Scientist: The site I'm looking at is a helical surface with a split character. Phenylalanines and alanines offer greasy patches, but glutamines and many acidic side chains surround them, with an arginine among them. A binder has to bury nonpolar groups on the first kind of surface and satisfy polarity and negative charge on the second. The target is a YdhG-like domain-containing protein from Bacteroidota, possibly one domain of a longer chain, and the binder is a nanobody.
Target sequence: MAKTDFRDIDAYHSSFSGEPLNRMQAIRELVHRVAPEAQEVISYQIPAFKIGKQFFIYYSGFKQHLSLSHPWSEALLQAFEPELKNLKVSKAAIQFPHDQPLPLDFIERLLQFRKQEVAEKS
Starting nanobody: QVQLVESGGGLVQAGGSLRLSCGASGTTDGISLMGWYRQASGKQRELVASILRDGSPRYADSVKGRFTISRDNAKNTVYLQMNSLKPEDTAVYYCKAYEIRRNTVNSYWGQGTQVTVSS

Predicted complex (target, then binder):
Amino acid sequence: MAKTDFRDIDAYHSSFSGEPLNRMQAIRELVHRVAPEAQEVISYQIPAFKIGKQFFIYYSGFKQHLSLSHPWSEALLQAFEPELKNLKVSKAAIQFPHDQPLPLDFIERLLQFRKQEVAEKS
Amino acid sequence: QVQLVESGGGLVQAGGSLRLSCGASGTTDGISLMGWYRQASGKQRELVASILRDGSPRYADSVKGRFTISRDNAKNTVYLQMNSLKPEDTAVYYCKAYEIRRNTVNSYWGQGTQVTVSS
Repeated sequence: MAKTDFRDIDAYHSSFSGEPLNRMQAIRELVHRVAPEAQEVISYQIPAFKIGKQFFIYYSGFKQHLSLSHPWSEALLQAFEPELKNLKVSKAAIQFPHDQPLPLDFIERLLQFRKQEVAEKS
Repeated sequence: QVQLVESGGGLVQAGGSLRLSCGASGTTDGISLMGWYRQASGKQRELVASILRDGSPRYADSVKGRFTISRDNAKNTVYLQMNSLKPEDTAVYYCKAYEIRRNTVNSYWGQGTQVTVSS
């Protein structure tokens, strides 16, 4: 097993402390509340959640931010344009700086949107 | 709960125009993004155009310059003006609305309306 291979999300979290860890714990709890049927996995060496065969969401911790990741649909990006305009957004990641409040209400709505998308694809 | 009712589909010759309408009824105060999707026979449903409450639109590349989406928030109605229609625009067109509230997101589909463009 390589030094950076994590067997599960608990192992991944054990390499963090303080606010980054607290934020990832909040995201993990929120995903389970929105999608209690989701299963935890490690994919690309970071935390992920699957619903059935589909990847629902990824998250990862960094020194200065938390990232949520998925290949975002155009509909999702358009629906949340007001919330996203002041965040770093790439093709597959949205960054949440640690030096700003974690917007859990927005993240919950984003996860609910993703849940609708997963349901529509089978 | 929200219900969507489409109208305006039909048969048209290539180069012609159609205007689709989709009215939303029920508890509509949380409706945010509205739009049109289409599904040609044997293909996956694809986004055609969508519009935010503030009127900001987005379009699929295949329809830019030919289709215009618009929205009347007072009537909770979205319109799709389809000009310069091509046979490849033939599909069932579905209206979709997203209800986005503080802690819930729901989406609603209409029943679909057939658009057939003959050559």

Colleague: Count residues sequentially along each chain, not by an antibody scheme. And keep in mind that everything here is computed: a structure prediction model supplies both the poses and the verdicts, and no assay stands behind them.

Scientist: Start in CDR3 with Asn103 to His. The binder's Asn103 only grazes the target's Glu108 and Gln112. If this mutation were the only difference from the running best, would binding remain the same?

Colleague: No, it is predicted to increase, and by a large margin, so His103 is carried forward. The new side chain hydrogen-bonds to target Glu108, and the residue's backbone hydrogen-bonds to target Gln112. A likely reason is that histidine can carry positive charge, which suits an acidic neighbour.

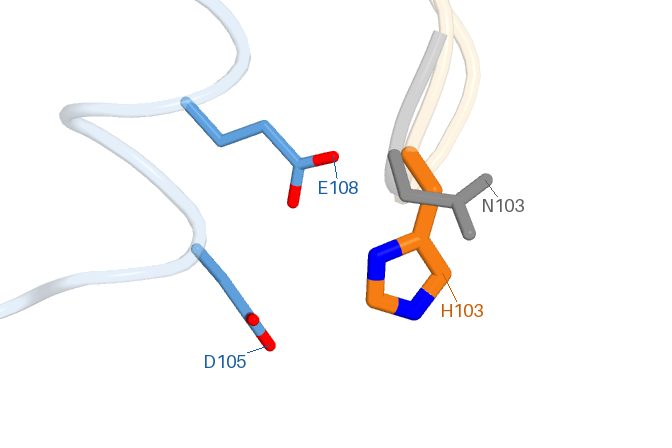
Close-up of Asn103 to His, with the old side chain in gray, the new one in orange, and the target's Asp105 and Glu108 in blue. The close-ups each come from a single predicted structure, whose polar contacts are dashed; the description keeps to bonds found in a majority of the models.

Scientist: Next trial, Ser107 to Ile, also in CDR3. The serine hydrogen-bonds to the target's Gln116 and Glu120. What verdict would you give it for binding the target?

Colleague: Favourable; predicted binding goes up, and Ile107 joins the running best. The hydrogen bonds give way to packing against the same two target residues. Nearby, binder Tyr98 gains contact with target Ala75, Ile100 with Phe113 and Val105 with Gln116, while Arg102 and Val105 lose contacts with target Arg109. My inference is that a larger nonpolar side chain buries more surface here than serine does.

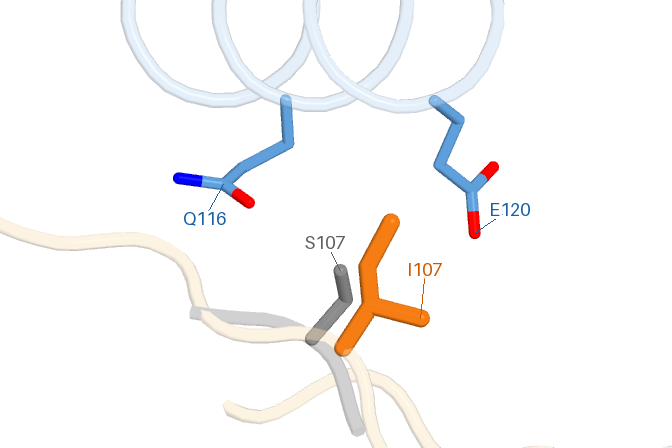
Close-up of Ser107 to Ile beside the target's Gln116 and Glu120.

Scientist: Now two mutations together: Ser50 to Arg in CDR2 and Thr104 to Ser in CDR3. Ser50 hydrogen-bonds to target Gln78 through both side chain and backbone; Thr104 has only marginal contact with target Gln112. Would ordering this pair give me a better binder than I have now?

Colleague: Yes, a better binder by the model's reckoning, and both changes are kept. Arg50 retains the hydrogen bonds to Gln78 and adds packing on Gln78 and Ala75 of the target. Ser104 stays marginal. There are costs: Leu52 no longer packs on Gln78, Arg58 loses its salt bridge with Glu74, and Tyr98 leaves Ala75. Arginine's longer side chain probably covers more of the target, but the pair isn't separated, so neither mutation earns the credit alone.

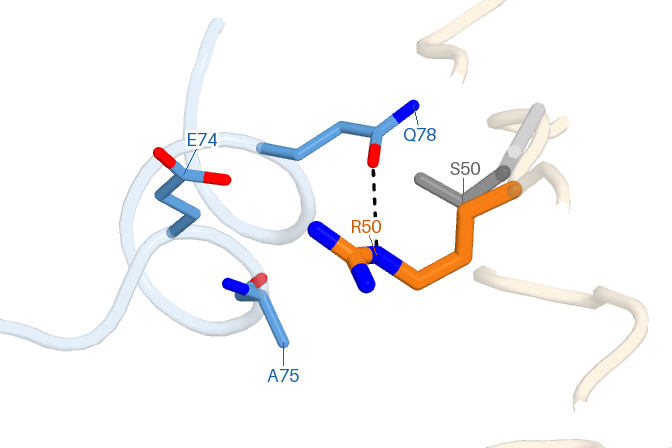
Close-up of Ser50 to Arg with the target's Glu74, Ala75 and Gln78.

Scientist: Three at once: Leu52 to Glu and Ser56 to Asn in CDR2, with Tyr98 to Leu in CDR3. Leu52 now packs on target Ala79 and Pro82, Ser56 makes a backbone hydrogen bond to Gln78, and Tyr98 packs on Phe113. Would this variant outcompete the running best for the target?

Colleague: No, plausibly it would lose, and the predicted drop is large. The running best stays put. The model doesn't settle on a dependable placement, so there are no new contacts to read. Glutamate does bring negative charge to a surface already rich in acids, which may hurt, but the trial can't say which of the three does the damage.

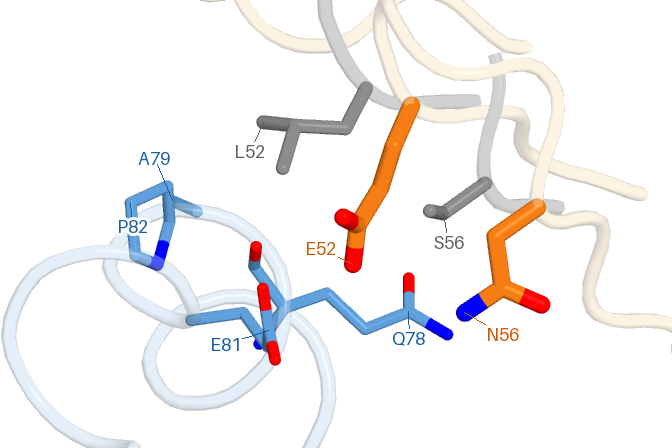
Close-up of Leu52 to Glu and Ser56 to Asn near the target's Gln78, Ala79, Glu81 and Pro82.

Scientist: Back to position 104, with Ser104 to Tyr. The serine sits at the edge of the contact, just reaching target Gln112. Should I expect this mutation to boost binding?

Colleague: No, expect a decline, a plain one in the predictions, so Ser104 remains. Tyr104 touches Gln112 no more firmly than serine does, even though binder Arg102 picks up packing on target Asp105. Perhaps the bulky aromatic ring is poorly accommodated, but the contacts don't show that.

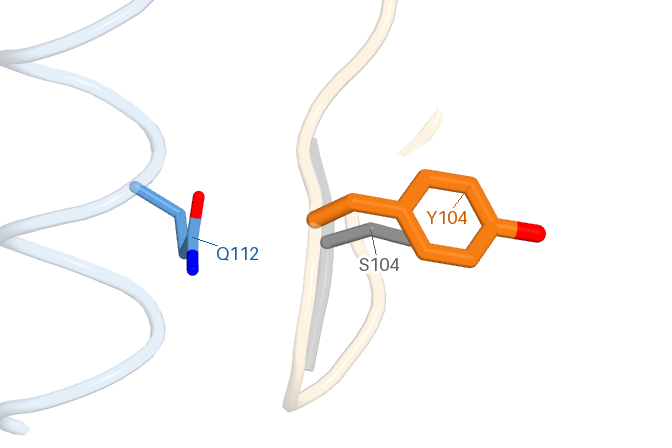
Close-up of Ser104 to Tyr with the target's Gln112.

Scientist: Then Ser56 to Ala in CDR2. Ser56 contributes a backbone hydrogen bond to target Gln78. If that were the only difference from the running best, would binding remain the same?

Colleague: No, the model has it decreasing, and sharply, so Ser56 stays. Yet Ala56 keeps the same backbone hydrogen bond to Gln78. The listed contacts don't explain the loss, and I'd leave it unexplained.

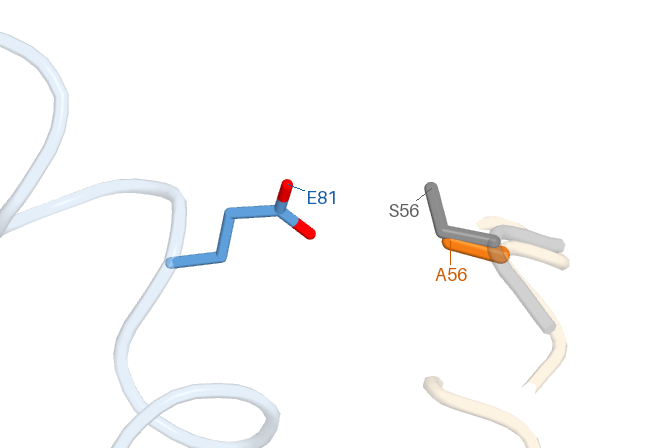
Close-up of Ser56 to Ala with the target's Glu81.

Scientist: Another triple: Leu52 to Thr, Arg101 to Leu and Ile107 to Phe. Leu52 packs on target Ala79 and Pro82, Arg101 only brushes Arg109, and Ile107 packs on Gln116 and Glu120. What verdict for binding the target?

Colleague: Favourable; predicted binding goes up, and all three enter the running best. Phe107 now packs on target Phe113, Gln116, Glu117 and Glu120. Thr52 moves its contact to Gln78, and Leu101 still only brushes Arg109. Tyr98 regains Ala75, while Arg50 loses its backbone hydrogen bond to Gln78. The larger aromatic at 107 is a reasonable suspect for the gain, but the three aren't tested apart.

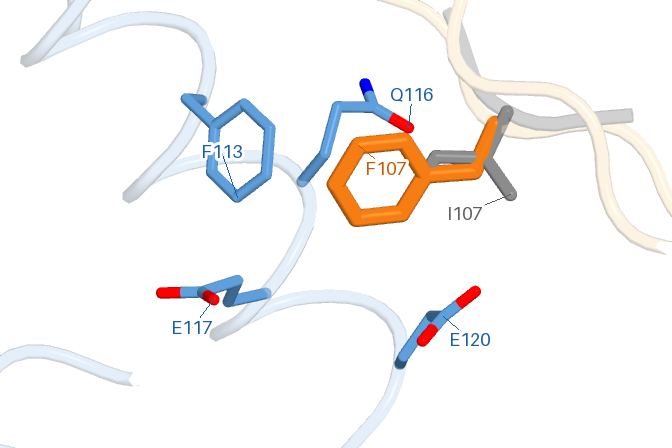
Close-up of Ile107 to Phe with the target's Phe113, Gln116, Glu117 and Glu120.

Scientist: Tyr98 to Arg, on its own. In the running best, Tyr98 packs on the target's Ala75 and Phe113. Would ordering it give me a better binder than I have now?

Colleague: No, a far worse binder is predicted, and Tyr98 is kept. No reliable pose emerges for the variant. The likely trouble is that a charged side chain replaces an aromatic one facing nonpolar target residues.

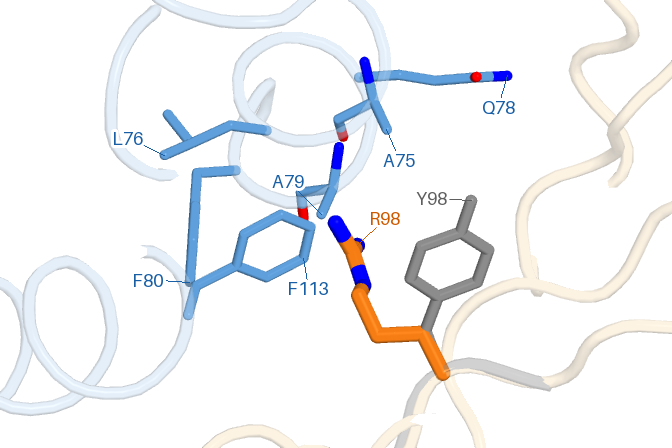
Close-up of Tyr98 to Arg, the variant laid onto the earlier design's pose, with the target's Ala75, Leu76, Gln78, Ala79, Phe80 and Phe113.

Scientist: Pro57 to Tyr, in CDR2. The proline has only slight contact with target Gln78. Would this variant outcompete the running best?

Colleague: Plausibly not; the model sees them as evenly matched, and Pro57 stays. Tyr57 also touches Gln78 only slightly, and neighbouring Arg58 gives up its packing there. A position with so little contact probably has little influence.

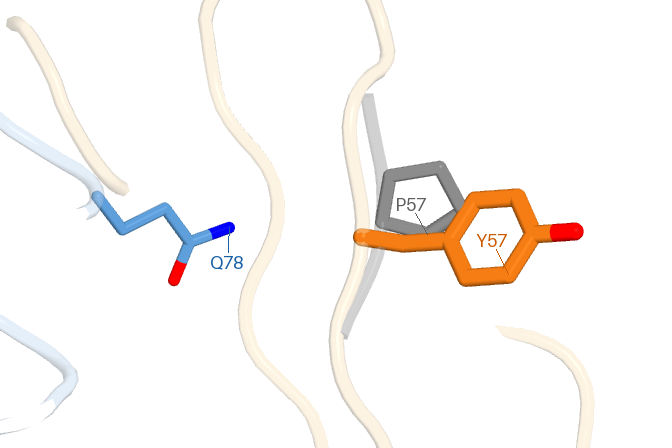
Close-up of Pro57 to Tyr with the target's Gln78.

Scientist: The same Pro57 to Tyr, now combined with Leu33 to Phe in CDR1. Leu33 packs on target Ala75, Gln78 and Ala79. Should I expect the pair to boost binding?

Colleague: No, expect a steep decline in predicted binding; neither is adopted. Phe33 holds on to Ala79 only, and Tyr57 has no steady contact. Ser56 loses its backbone hydrogen bond to Gln78, Arg58 its packing there, and Ile100 its packing on Phe80. Arg58 does regain a salt bridge with Glu74, and Val105 packing on Arg109. Since Pro57 to Tyr alone is neutral, suspicion falls on Phe33, or on the combination. Its ring may be too bulky for leucine's place.

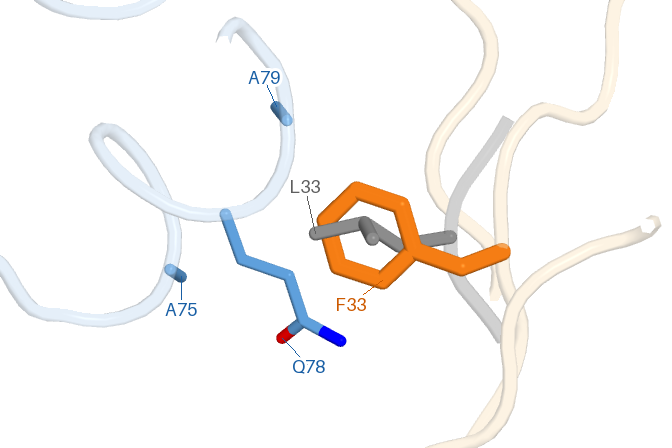
Close-up of Leu33 to Phe with the target's Ala75, Gln78 and Ala79.

Scientist: Next door, Ser32 to Asp. Ser32 makes slight contact with target Ala79. If this were the only difference from the running best, would binding remain the same?

Colleague: Yes, it is predicted to remain about the same, and Ser32 is retained. Asp32 has no steady contact with the target, so the added charge probably has little to act on.

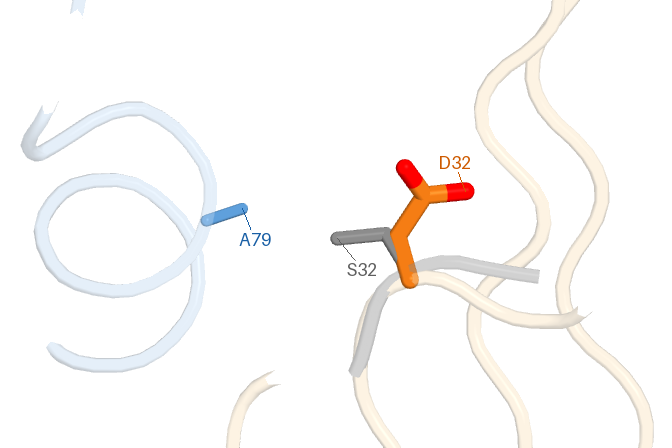
Close-up of Ser32 to Asp with the target's Ala79.

Scientist: Leu33 to Thr, then, by itself. The leucine is still packing on target Ala75, Gln78 and Ala79. What verdict would you give it?

Colleague: Unfavourable; predicted binding goes down, by a lot, and Leu33 stays. The model gives no trustworthy pose to inspect. Threonine is smaller and more polar, so it probably fills this partly nonpolar spot less well.

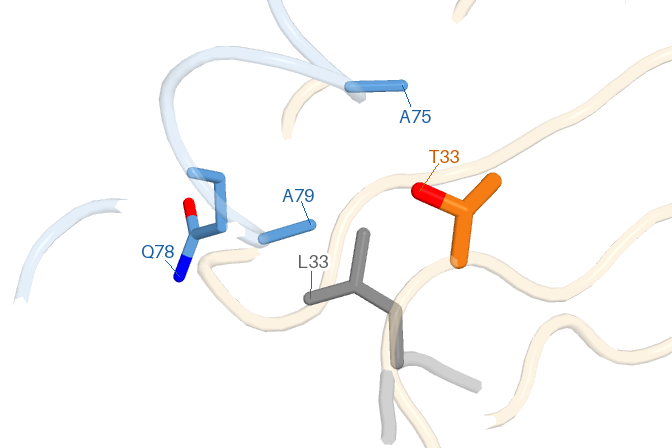
Close-up of Leu33 to Thr with the target's Ala75, Gln78 and Ala79.

Scientist: Phe107 to Tyr keeps the ring and adds a hydroxyl. Phe107 packs on target Phe113, Gln116, Glu117 and Glu120. Would ordering it give me a better binder?

Colleague: No, a much worse binder, according to the predictions, so Phe107 remains. Tyr107 still packs on Gln116 and Glu120 but loses Phe113 and Glu117. Arg50 regains its backbone hydrogen bond to Gln78, which doesn't rescue the design. The extra polarity probably suits the contact with Phe113 less well.

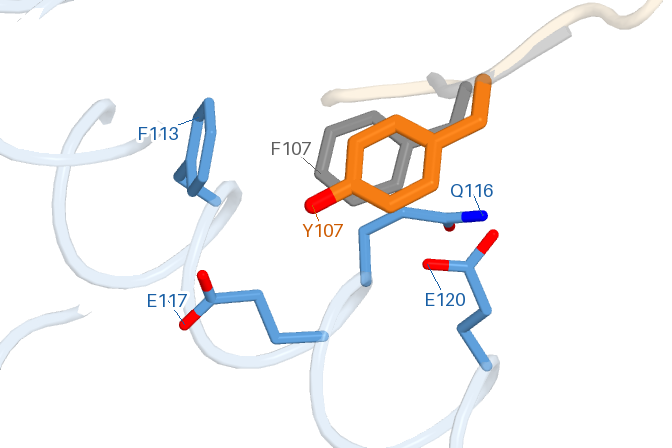
Close-up of Phe107 to Tyr with the target's Phe113, Gln116, Glu117 and Glu120.

Scientist: Arg58 to Lys, in CDR2. Arg58 packs on target Gln78. Would the lysine variant outcompete the running best?

Colleague: Plausibly not; they look evenly matched in the model, and Arg58 stays. Lys58 packs on Gln78 just as arginine does. Both are long and positively charged, which likely explains the tie.

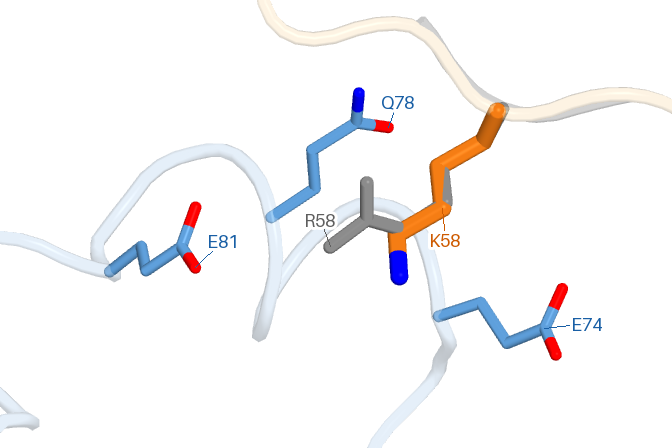
Close-up of Arg58 to Lys with the target's Glu74, Gln78 and Glu81.

Scientist: One more substitution at 33: Leu33 to Tyr, replacing the same packing on Ala75, Gln78 and Ala79. Should I expect it to boost binding?

Colleague: No, expect a large decline in predicted binding; leucine holds its place. Again no dependable pose appears. Tyrosine is both bulkier and more polar than leucine, and either property could be the problem.

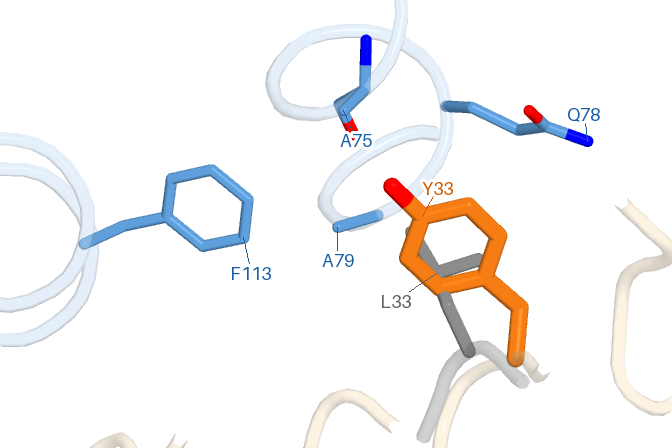
Close-up of Leu33 to Tyr with the target's Ala75, Gln78, Ala79 and Phe113.

Scientist: A triple again: Thr52 to Val, Lys96 to Arg and Leu101 to Val. Thr52 packs on target Gln78, Lys96 forms a salt bridge with Glu120, and Leu101 only brushes Arg109. If these were the only differences from the running best, would binding remain the same?

Colleague: No, it is predicted to decrease, plainly though not drastically, and none is adopted. Arg96 keeps the salt bridge with Glu120, as its matching charge would suggest, and Arg58 regains one with Glu74. Val52 has weaker contact with Gln78, and Val101 is as marginal as Leu101. The weakened contact at 52 may contribute, but the trial doesn't isolate it.

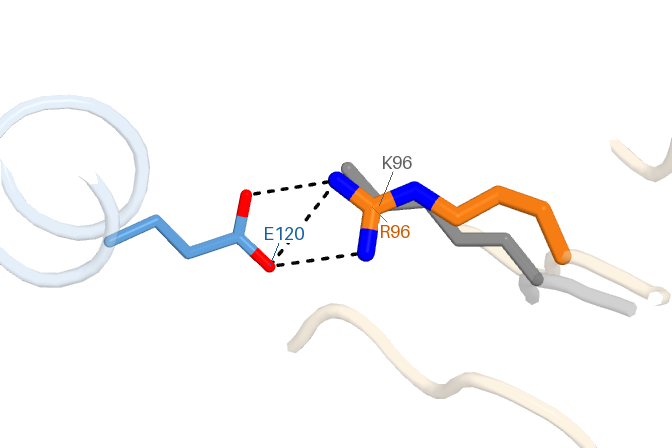
Close-up of Lys96 to Arg with the target's Glu120.

Scientist: Ser56 to Gly. The serine still makes its backbone hydrogen bond to target Gln78. Your verdict?

Colleague: Neutral; predicted binding is flat, and Ser56 stays. Gly56 keeps that backbone hydrogen bond. Glycine lacks the serine hydroxyl just as alanine does, so losing the hydroxyl can't by itself account for alanine's large drop. That earlier trial also had a different background, with Leu52, Arg101 and Ile107.

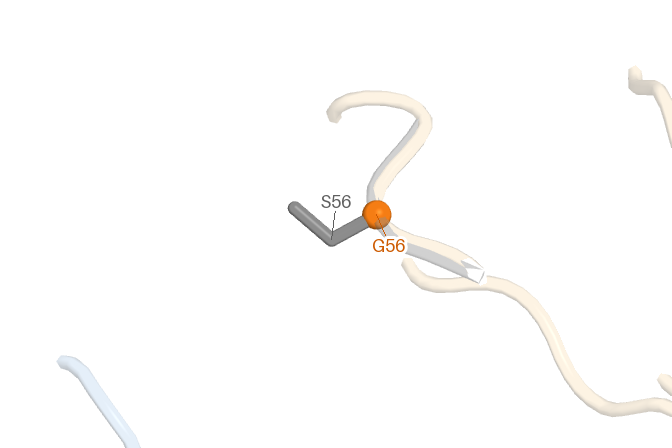
Close-up of Ser56 to Gly, where no target residue is close enough to be drawn.

Scientist: So which design is the overall best?

Colleague: The one left after the Leu52, Arg101 and Ile107 triple, which nothing later displaces. Against the start it carries Arg50, Thr52, Leu101, His103, Ser104 and Phe107, and its predicted improvement is large.
Final nanobody: QVQLVESGGGLVQAGGSLRLSCGASGTTDGISLMGWYRQASGKQRELVARITRDGSPRYADSVKGRFTISRDNAKNTVYLQMNSLKPEDTAVYYCKAYEILRHSVNFYWGQGTQVTVSS

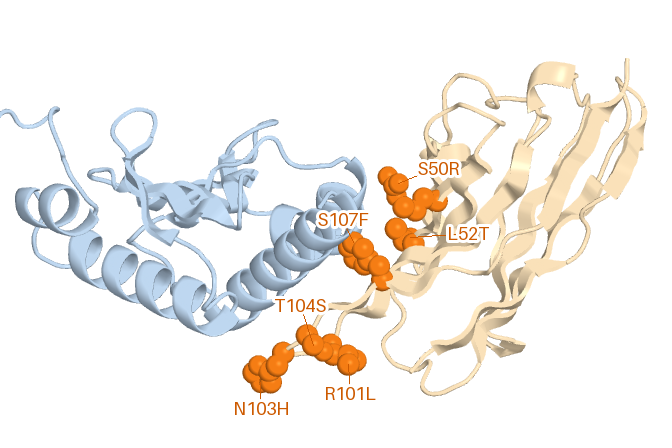
The whole final complex, with the target in pale blue, the binder in pale orange, and the side chains that differ from the start as orange spheres.

Scientist: What does this target want from a binder, then?

Colleague: The predictions favor nonpolar side chains at three positions. Position 33 wants leucine, against target Ala75, Gln78 and Ala79: threonine and tyrosine each fall far behind, and so does phenylalanine, though it is tested only alongside Tyr57. Position 98 wants an aromatic against Ala75 and Phe113; arginine fails badly, and leucine appears only in a failing triple. Position 107 favors isoleucine over serine, and phenylalanine arrives in a triple that improves further, but tyrosine there is costly.

Scientist: And the polar rim?

Colleague: Give the acids something polar or positive. His103 answers Glu108 and is the clearest single gain. Lys96 pairs with Glu120, and arginine preserves that pairing, though only within a triple that loses ground. At 58, lysine and arginine look equivalent. Arg50 is promising beside Ala75 and Gln78, but it comes in with Ser104.

Scientist: What should I avoid?

Colleague: Charge at 98, any of the tested replacements at 33, a hydroxyl on the ring at 107, and tyrosine at 104. Be careful with 56: glycine is neutral, alanine is harmful in an earlier background, and the contacts don't say why. At 52, threonine is the safest choice, since glutamate and valine appear only in triples that lose. Positions 32 and 57 tolerate the single changes tried, so they offer little leverage.